A phenylalanine on an exposed helix, set among aliphatic side chains and bordered by acidic ones, marked the site on the target, the chemotaxis protein methyltransferase CheR.

Target sequence: MSETTPLRVLLVDDNDLAAELLAEFVGIVGHQVHVAGTATEGLALATEHAPQVAIVDIILPDMDGYQLAKRLRAQFGANLLILALSGLPRNADHADDAVFDGWLEKPVDLAALESRLQQAAAERAS

Starting 88-residue minibinder: DIRRIFKKFYKAFKEAGKPEGLNGFFMILLLKFKELKGEEKLDSEAFKEYRENKPESFKAFEEIVEENKELEELFEEIHDYIKEKFLN

Here is the predicted structure of the unmutated complex.
């Protein structure tokens, strides 16, 4: 059983139950998670907690998830891993697609998410 | 709390060599909640597509949970928690 360095994870998703279930999963696999239901709340939590990973829903009530990701990238630079959460396949033609380091298509493959977070934790420990 | 219940499901699916069962568990909880709200049924187009593309997730859930009394009871416990927290 390998030990994992805990990551600070921000989850921005306005679906109450889905967000809670995903947050519980992230916690079970060894990471600290803060959940926001809006992009505005997400930005405030990011400032307060300085996340190392942000999981950002593309569709949010107050702004487009691409816009949120751009603001997070501007604030945290390359130190923040930004993963999109979407019911649609990744659109490489979108002008802001490159802001995302990865794409989690709904329904999220939990094993893939666990592995991606473990990879991110390992990269930071080295 | 629900963290303990999730952890038992996580462990059960991992020990059986069927980690995809946790996705089945997640999807079934989401579907049951939407059904309770009257928003969608288990036969919605999106969930039919997921079943067709990831049938092993639901199969793993059924095989491990329905034959394990403790997990069946824990599933009802977390389902009741979700009803109380998100419908009340």

Binder helices 1 and 2 covered this residue, target Phe25, and its neighbors, while helix 5 lay beside target Leu17 and Glu20. All structures and changes in binding were computed, and none was checked by measurement. Each mutant was built from the template, the best binder so far, and compared with it.

## Ile2Arg and Ile82Lys

Benchmarked against the starting template, the Ile2Arg/Ile82Lys mutant ranked far lower for predicted binding. Binder Ile2 had rested against target Glu20 and Glu24, which arginine only grazed despite its complementary charge. Lys82 lost the contact with target Leu17. Both sites may have needed nonpolar packing more than charge.

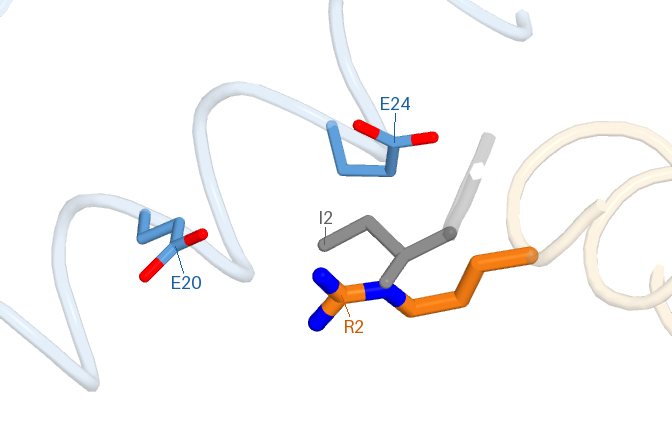
Ile2Arg beside target Glu20 and Glu24, with the old side chain gray, the new one orange and target residues blue. Dashes in these pictures mark polar contacts in a single prediction; the discussion ignores those that don't recur across predictions.

## Leu22Lys and Leu30Gln

Introduced together, Leu22Lys and Leu30Gln were a large setback for predicted binding. Binder Leu22 had covered target Phe25 and Leu110, and Leu30 had met target Leu17, Ala18 and Leu21. The mutant could not be placed reliably, plausibly because polar groups are costly to bury against this hydrophobic surface.

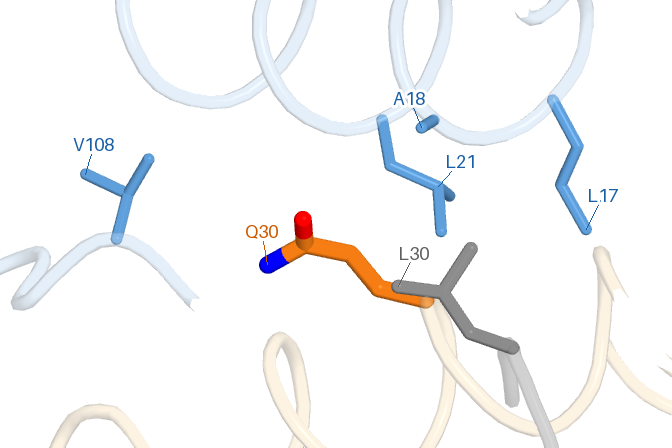
Leu30Gln, overlaid on the template pose, near target Leu17, Ala18 and Leu21.

## Asn23Val and Leu30Gly

For the binder carrying Asn23Val and Leu30Gly, modelled association was strongly disfavored relative to the template, and no dependable pose emerged. Binder Asn23 had hydrogen-bonded to the backbone of target Val108 and Leu110. A valine side chain cannot form such bonds, and glycine offers nothing to replace leucine's packing.

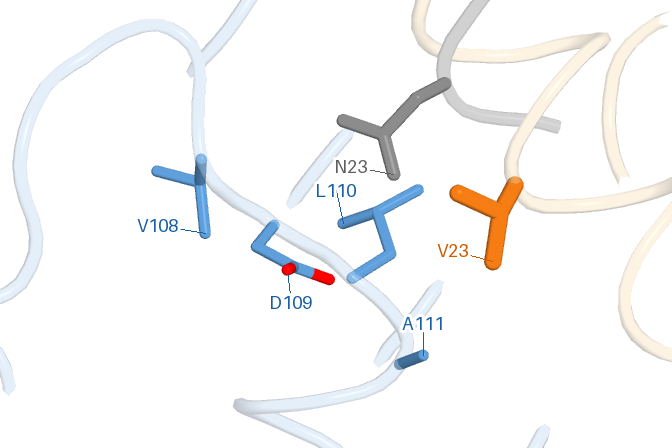
Asn23Val beside target Val108, Asp109, Leu110 and Ala111.

## Asn23Val and Phe33Leu

The Asn23Val/Phe33Leu mutant ranked below the template for predicted binding. Val23 traded the backbone hydrogen bonds for packing against target Phe25, Leu110 and Ala111, while Leu33 touched target Leu17 and Ala18. The binder shifted and helix 1 lost contacts, suggesting that the new packing was a poor substitute for the original arrangement.

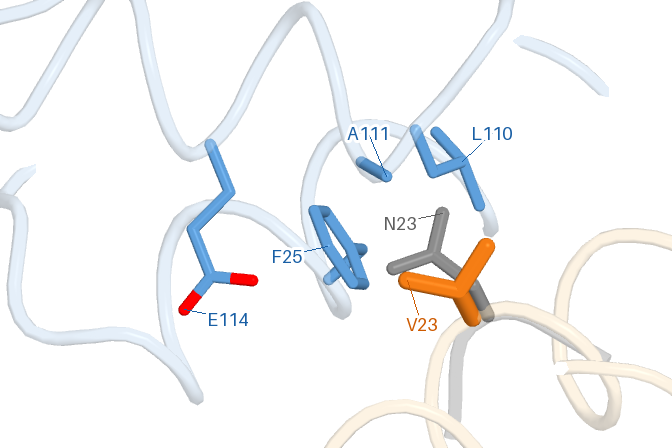
Asn23Val near target Phe25, Leu110 and Ala111, with the template overlaid on the new pose.

## Ile2Tyr and Leu22Phe

Ile2Tyr with Leu22Phe was a setback for computed binding. Tyr2 gained a hydrogen bond to target Glu20 as binder Tyr81 lost its own, and Phe22 reached the same partners as leucine. Binder Arg3 also left target Ile28, so the larger rings seemed to redistribute contacts without improving the fit.

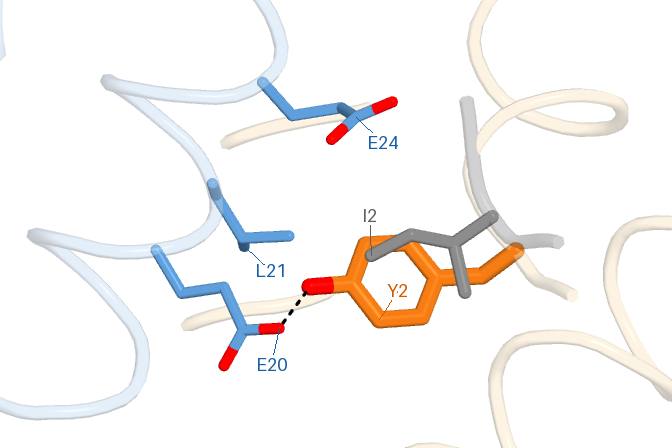
Ile2Tyr beside target Glu20, Leu21 and Glu24.

## Lys14Gln and Lys85Met

With Lys14Gln and Lys85Met, predicted association was less favorable than for the template. The lysines had formed salt bridges with target Glu114 and Glu20, respectively. Gln14 found no stable partner and Met85 only brushed target Leu17. Lost charge pairing was a likely cause, though neither bridge was tested alone.

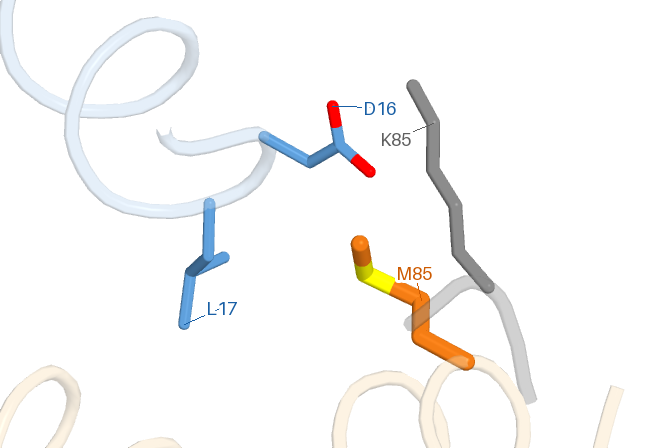
Lys85Met near target Asp16 and Leu17, with the template overlaid on the new pose.

## Lys54Tyr and Tyr81Leu

Against the template, the Lys54Tyr/Tyr81Leu mutant ranked higher for predicted binding. Binder loop position 54, previously without a lasting contact, now lay against target Pro107, while Leu81 gave up the hydrogen bond to target Glu20. Aromatic rings pack well on proline, which may explain the gain, although other contacts also rearranged. Both mutations were carried into the new template.

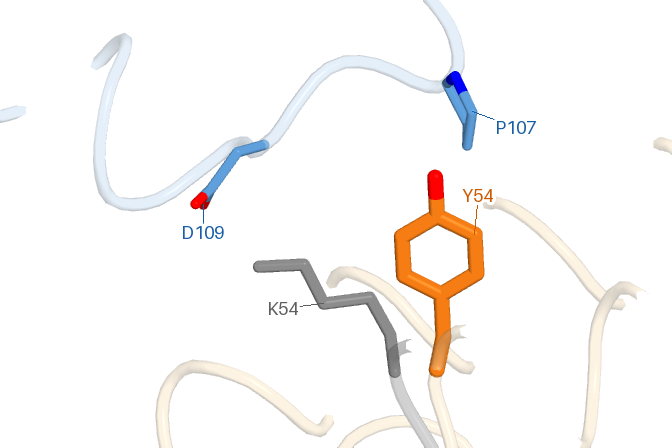
Lys54Tyr beside target Pro107 and Asp109.

## Tyr10Glu and Tyr54Ile

In this template, Tyr10Glu and Tyr54Ile were a major setback for modelled binding and left the pose uncertain. Binder Tyr10 had covered target Phe25, Ile28 and Val29 and hydrogen-bonded to target Glu114. Glutamate probably suited neither the nonpolar patch nor the neighboring acid, and Ile54 also removed the ring facing target Pro107.

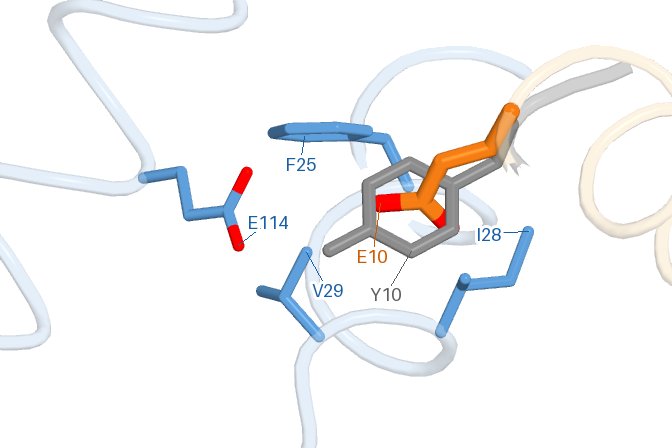
Tyr10Glu, overlaid on the template pose, near target Phe25, Ile28, Val29 and Glu114.

## Leu29Asp and Phe33Leu

For the Leu29Asp/Phe33Leu binder, computed association was strongly disfavored. Leu33 retained the contact with target Leu17, but Asp29 scarcely reached target Leu21, against which leucine had packed. A short, charged side chain beside this hydrophobic residue was the likelier liability.

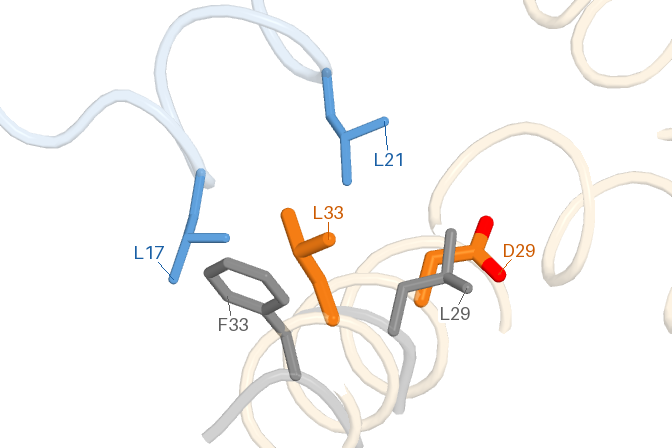
Leu29Asp and Phe33Leu beside target Leu17 and Leu21.

## Tyr10His and Phe26Asp

The Tyr10His/Phe26Asp mutant ranked far below the template for predicted binding and had no reliable pose. Binder Phe26 had spanned target Leu21 and Leu110, where aspartate would presumably bury a charge. Histidine also offered a smaller, more polar ring to the patch around target Phe25.

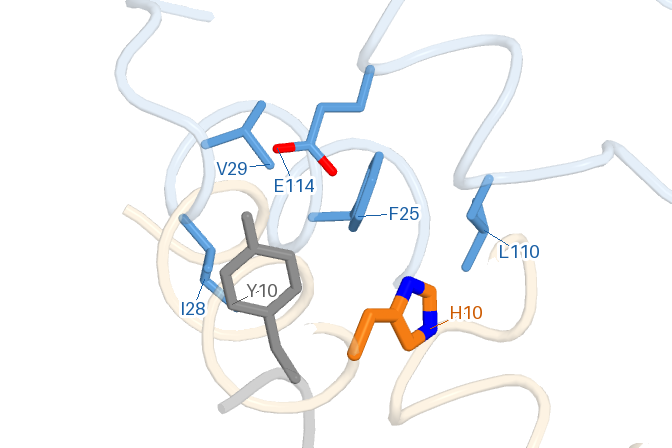
Tyr10His, overlaid on the template pose, near target Phe25, Ile28, Val29 and Glu114.

## Phe6Leu and Phe86Tyr

Introduced together, Phe6Leu and Phe86Tyr improved predicted binding. Tyr86 preserved the ring's packing and added hydrogen bonds to target Glu20 and the backbone of target Asp16. Leu6 kept target Leu21 and Glu24 but released Phe25 and Ile28, and binder Phe26 regained target Phe25. The new hydroxyl, the repacking or both could have helped. Both mutations joined the template.

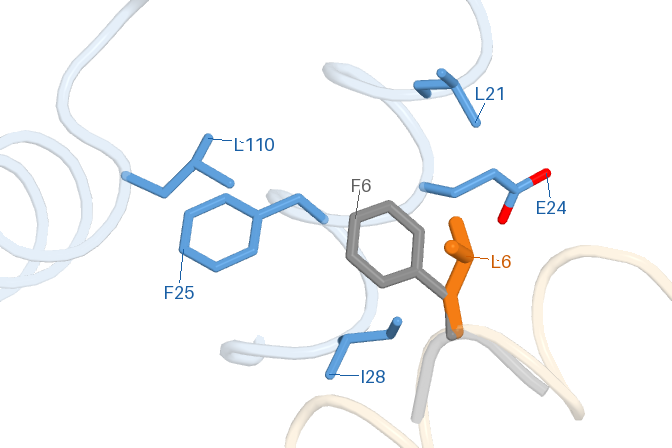
Phe6Leu beside target Leu21, Glu24, Phe25 and Ile28.

## Arg3Gln and Ile82Met

With Arg3Gln and Ile82Met, modelled association was disfavored relative to the updated template. Gln3 replaced the salt bridge to target Glu24 with a hydrogen bond and no longer reached target Gly27. Met82 still met target Leu17, which pointed to the loss of arginine as the more probable cause.

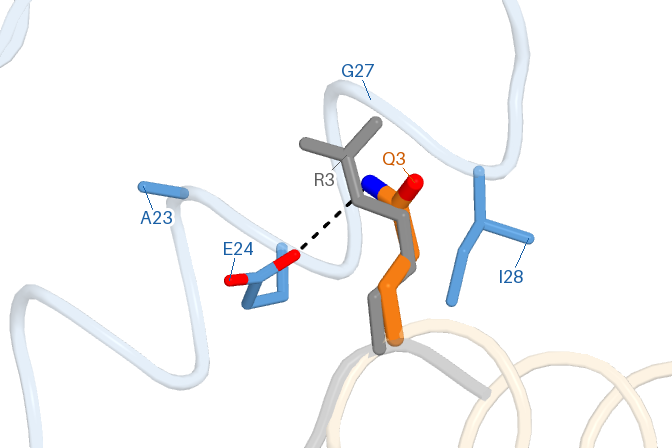
Arg3Gln beside target Glu24, Gly27 and Ile28.

## Leu22Met and Met27Glu

The Leu22Met/Met27Glu mutant ranked about equally with the template for predicted binding and was not retained. Met22 maintained nonpolar packing against target Phe25 and Leu110. Glu27 largely withdrew from target Pro107, suggesting that this contact mattered little, perhaps because binder Tyr54 also covered the proline.

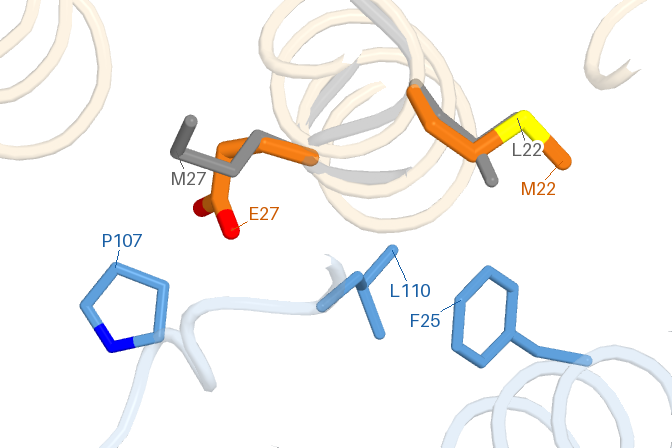
Leu22Met and Met27Glu beside target Phe25, Pro107 and Leu110.

## Phe33His and Tyr86Gln

Phe33His with Tyr86Gln set predicted binding back. His33 stayed against target Leu17, whereas Gln86 lost tyrosine's packing and hydrogen bonds around target Asp16, Leu17 and Glu20. A flexible amide apparently could not stand in for the aromatic ring.

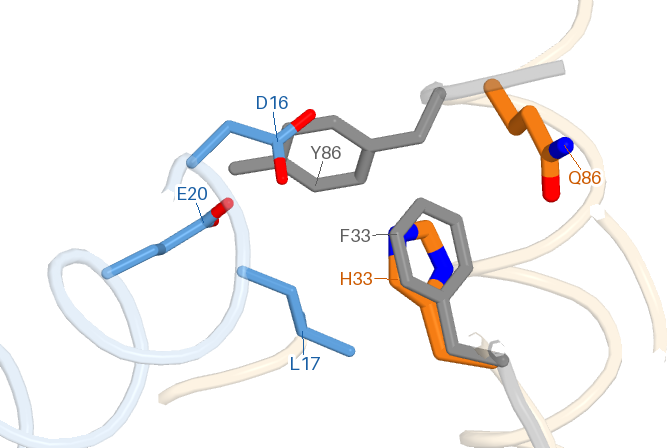
Tyr86Gln and Phe33His beside target Asp16, Leu17 and Glu20.

## Phe33Lys and Tyr86Phe

For the binder carrying Phe33Lys and Tyr86Phe, computed association was roughly on par with the template, which was kept. Phe86 retained its packing without the hydrogen bonds. Lys33 still lay along target Leu17 and added a salt bridge to target Asp16. Either this offset the lost bonds, or those bonds had contributed little.

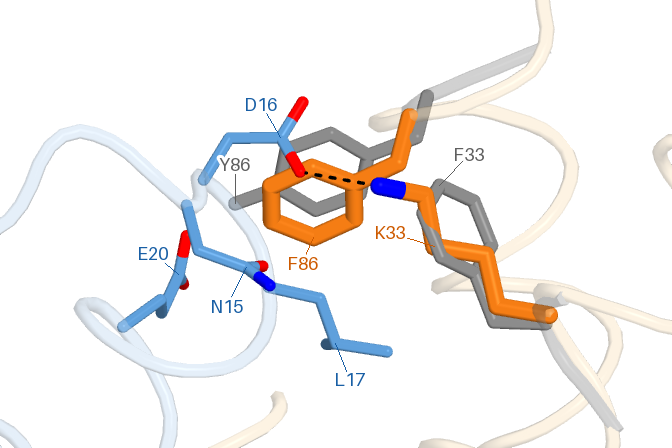
Tyr86Phe and Phe33Lys beside target Asp16, Leu17 and Glu20.

## Leu29Ile and Tyr54Phe

Benchmarked against the template, the Leu29Ile/Tyr54Phe mutant ranked about the same for predicted binding and was not adopted. Ile29 still contacted target Leu21, and Phe54 still met target Pro107. Both positions appeared to rely on nonpolar surface, with little need for the hydroxyl at 54.

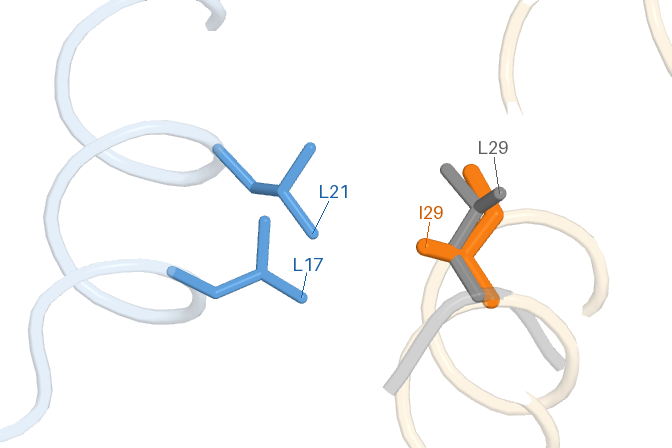
Leu29Ile beside target Leu17 and Leu21.

## Tyr10Lys and Asn23Ser

Tyr10Lys and Asn23Ser were together a large setback for modelled binding. Lys10 formed a salt bridge with target Glu114 and still touched Phe25, but lost target Ile28 and Val29. Ser23, probably too short, made neither backbone hydrogen bond to target Val108 and Leu110. The new charge pair evidently did not compensate.

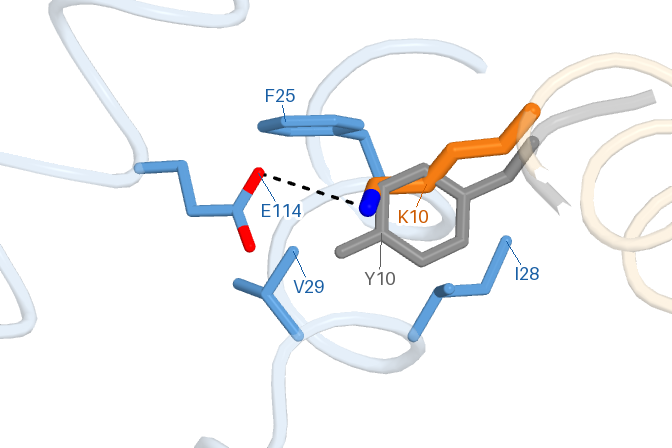
Tyr10Lys beside target Phe25, Ile28, Val29 and Glu114.

## Phe26Leu and Phe33Leu

With Phe26Leu and Phe33Leu, predicted association was disfavored relative to the template. Leu26 kept target Leu21 and Leu110 but lost Phe25, while Leu33 remained on target Leu17. Binder Leu6 and Leu29 both lost contact with target Leu21, suggesting that the smaller side chains loosened the surrounding packing.

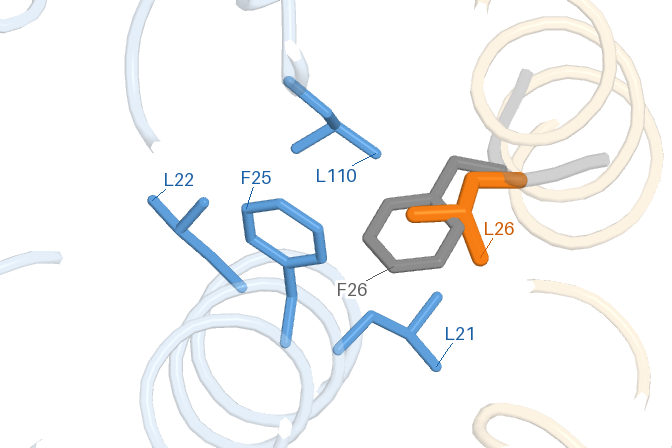
Phe26Leu beside target Leu21, Leu22, Phe25 and Leu110.

## Final design and site preferences

The best design carried Phe6Leu, Lys54Tyr, Tyr81Leu and Phe86Tyr. It ranked far above the starting binder for predicted binding, and its interface was modelled with confidence.

Final sequence: DIRRILKKFYKAFKEAGKPEGLNGFFMILLLKFKELKGEEKLDSEAFKEYRENYPESFKAFEEIVEENKELEELFEEIHDLIKEKYLN

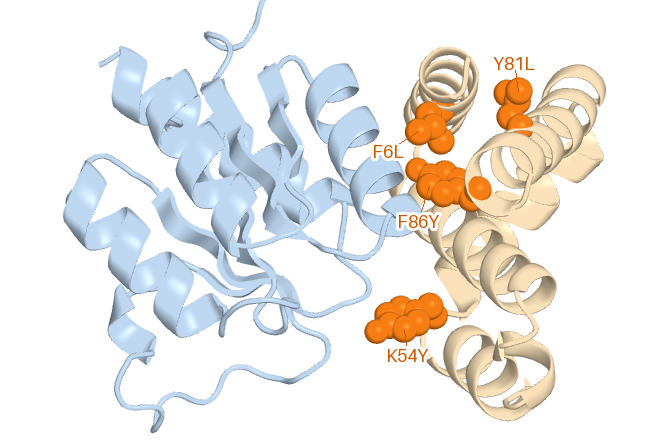
The final complex, with the target pale blue, the binder pale orange and side chains that differ from the start as orange spheres.

Because mutations came in pairs, the preferences of single positions remained inferences. The predictions favored a hydrophobic center over target Leu21, Phe25 and Leu110, built from binder Tyr10 and Phe26, leucine at 6 and 30, leucine or methionine at 22, and leucine or isoleucine at 29. At the target loop, they favored binder Asn23 for backbone hydrogen bonds and an aromatic ring at 54 against target Pro107. Along the acidic border, they favored binder Arg3 and probably Lys85 for salt bridges, with an aromatic ring at 86 and isoleucine at 82 beside target Leu17.

Charge was tolerated at binder positions 27 and 33. The changes to avoid, by these predictions, were charged or small polar residues in the hydrophobic center, loss of the rings at 10, 26 or 86, and replacement of Asn23.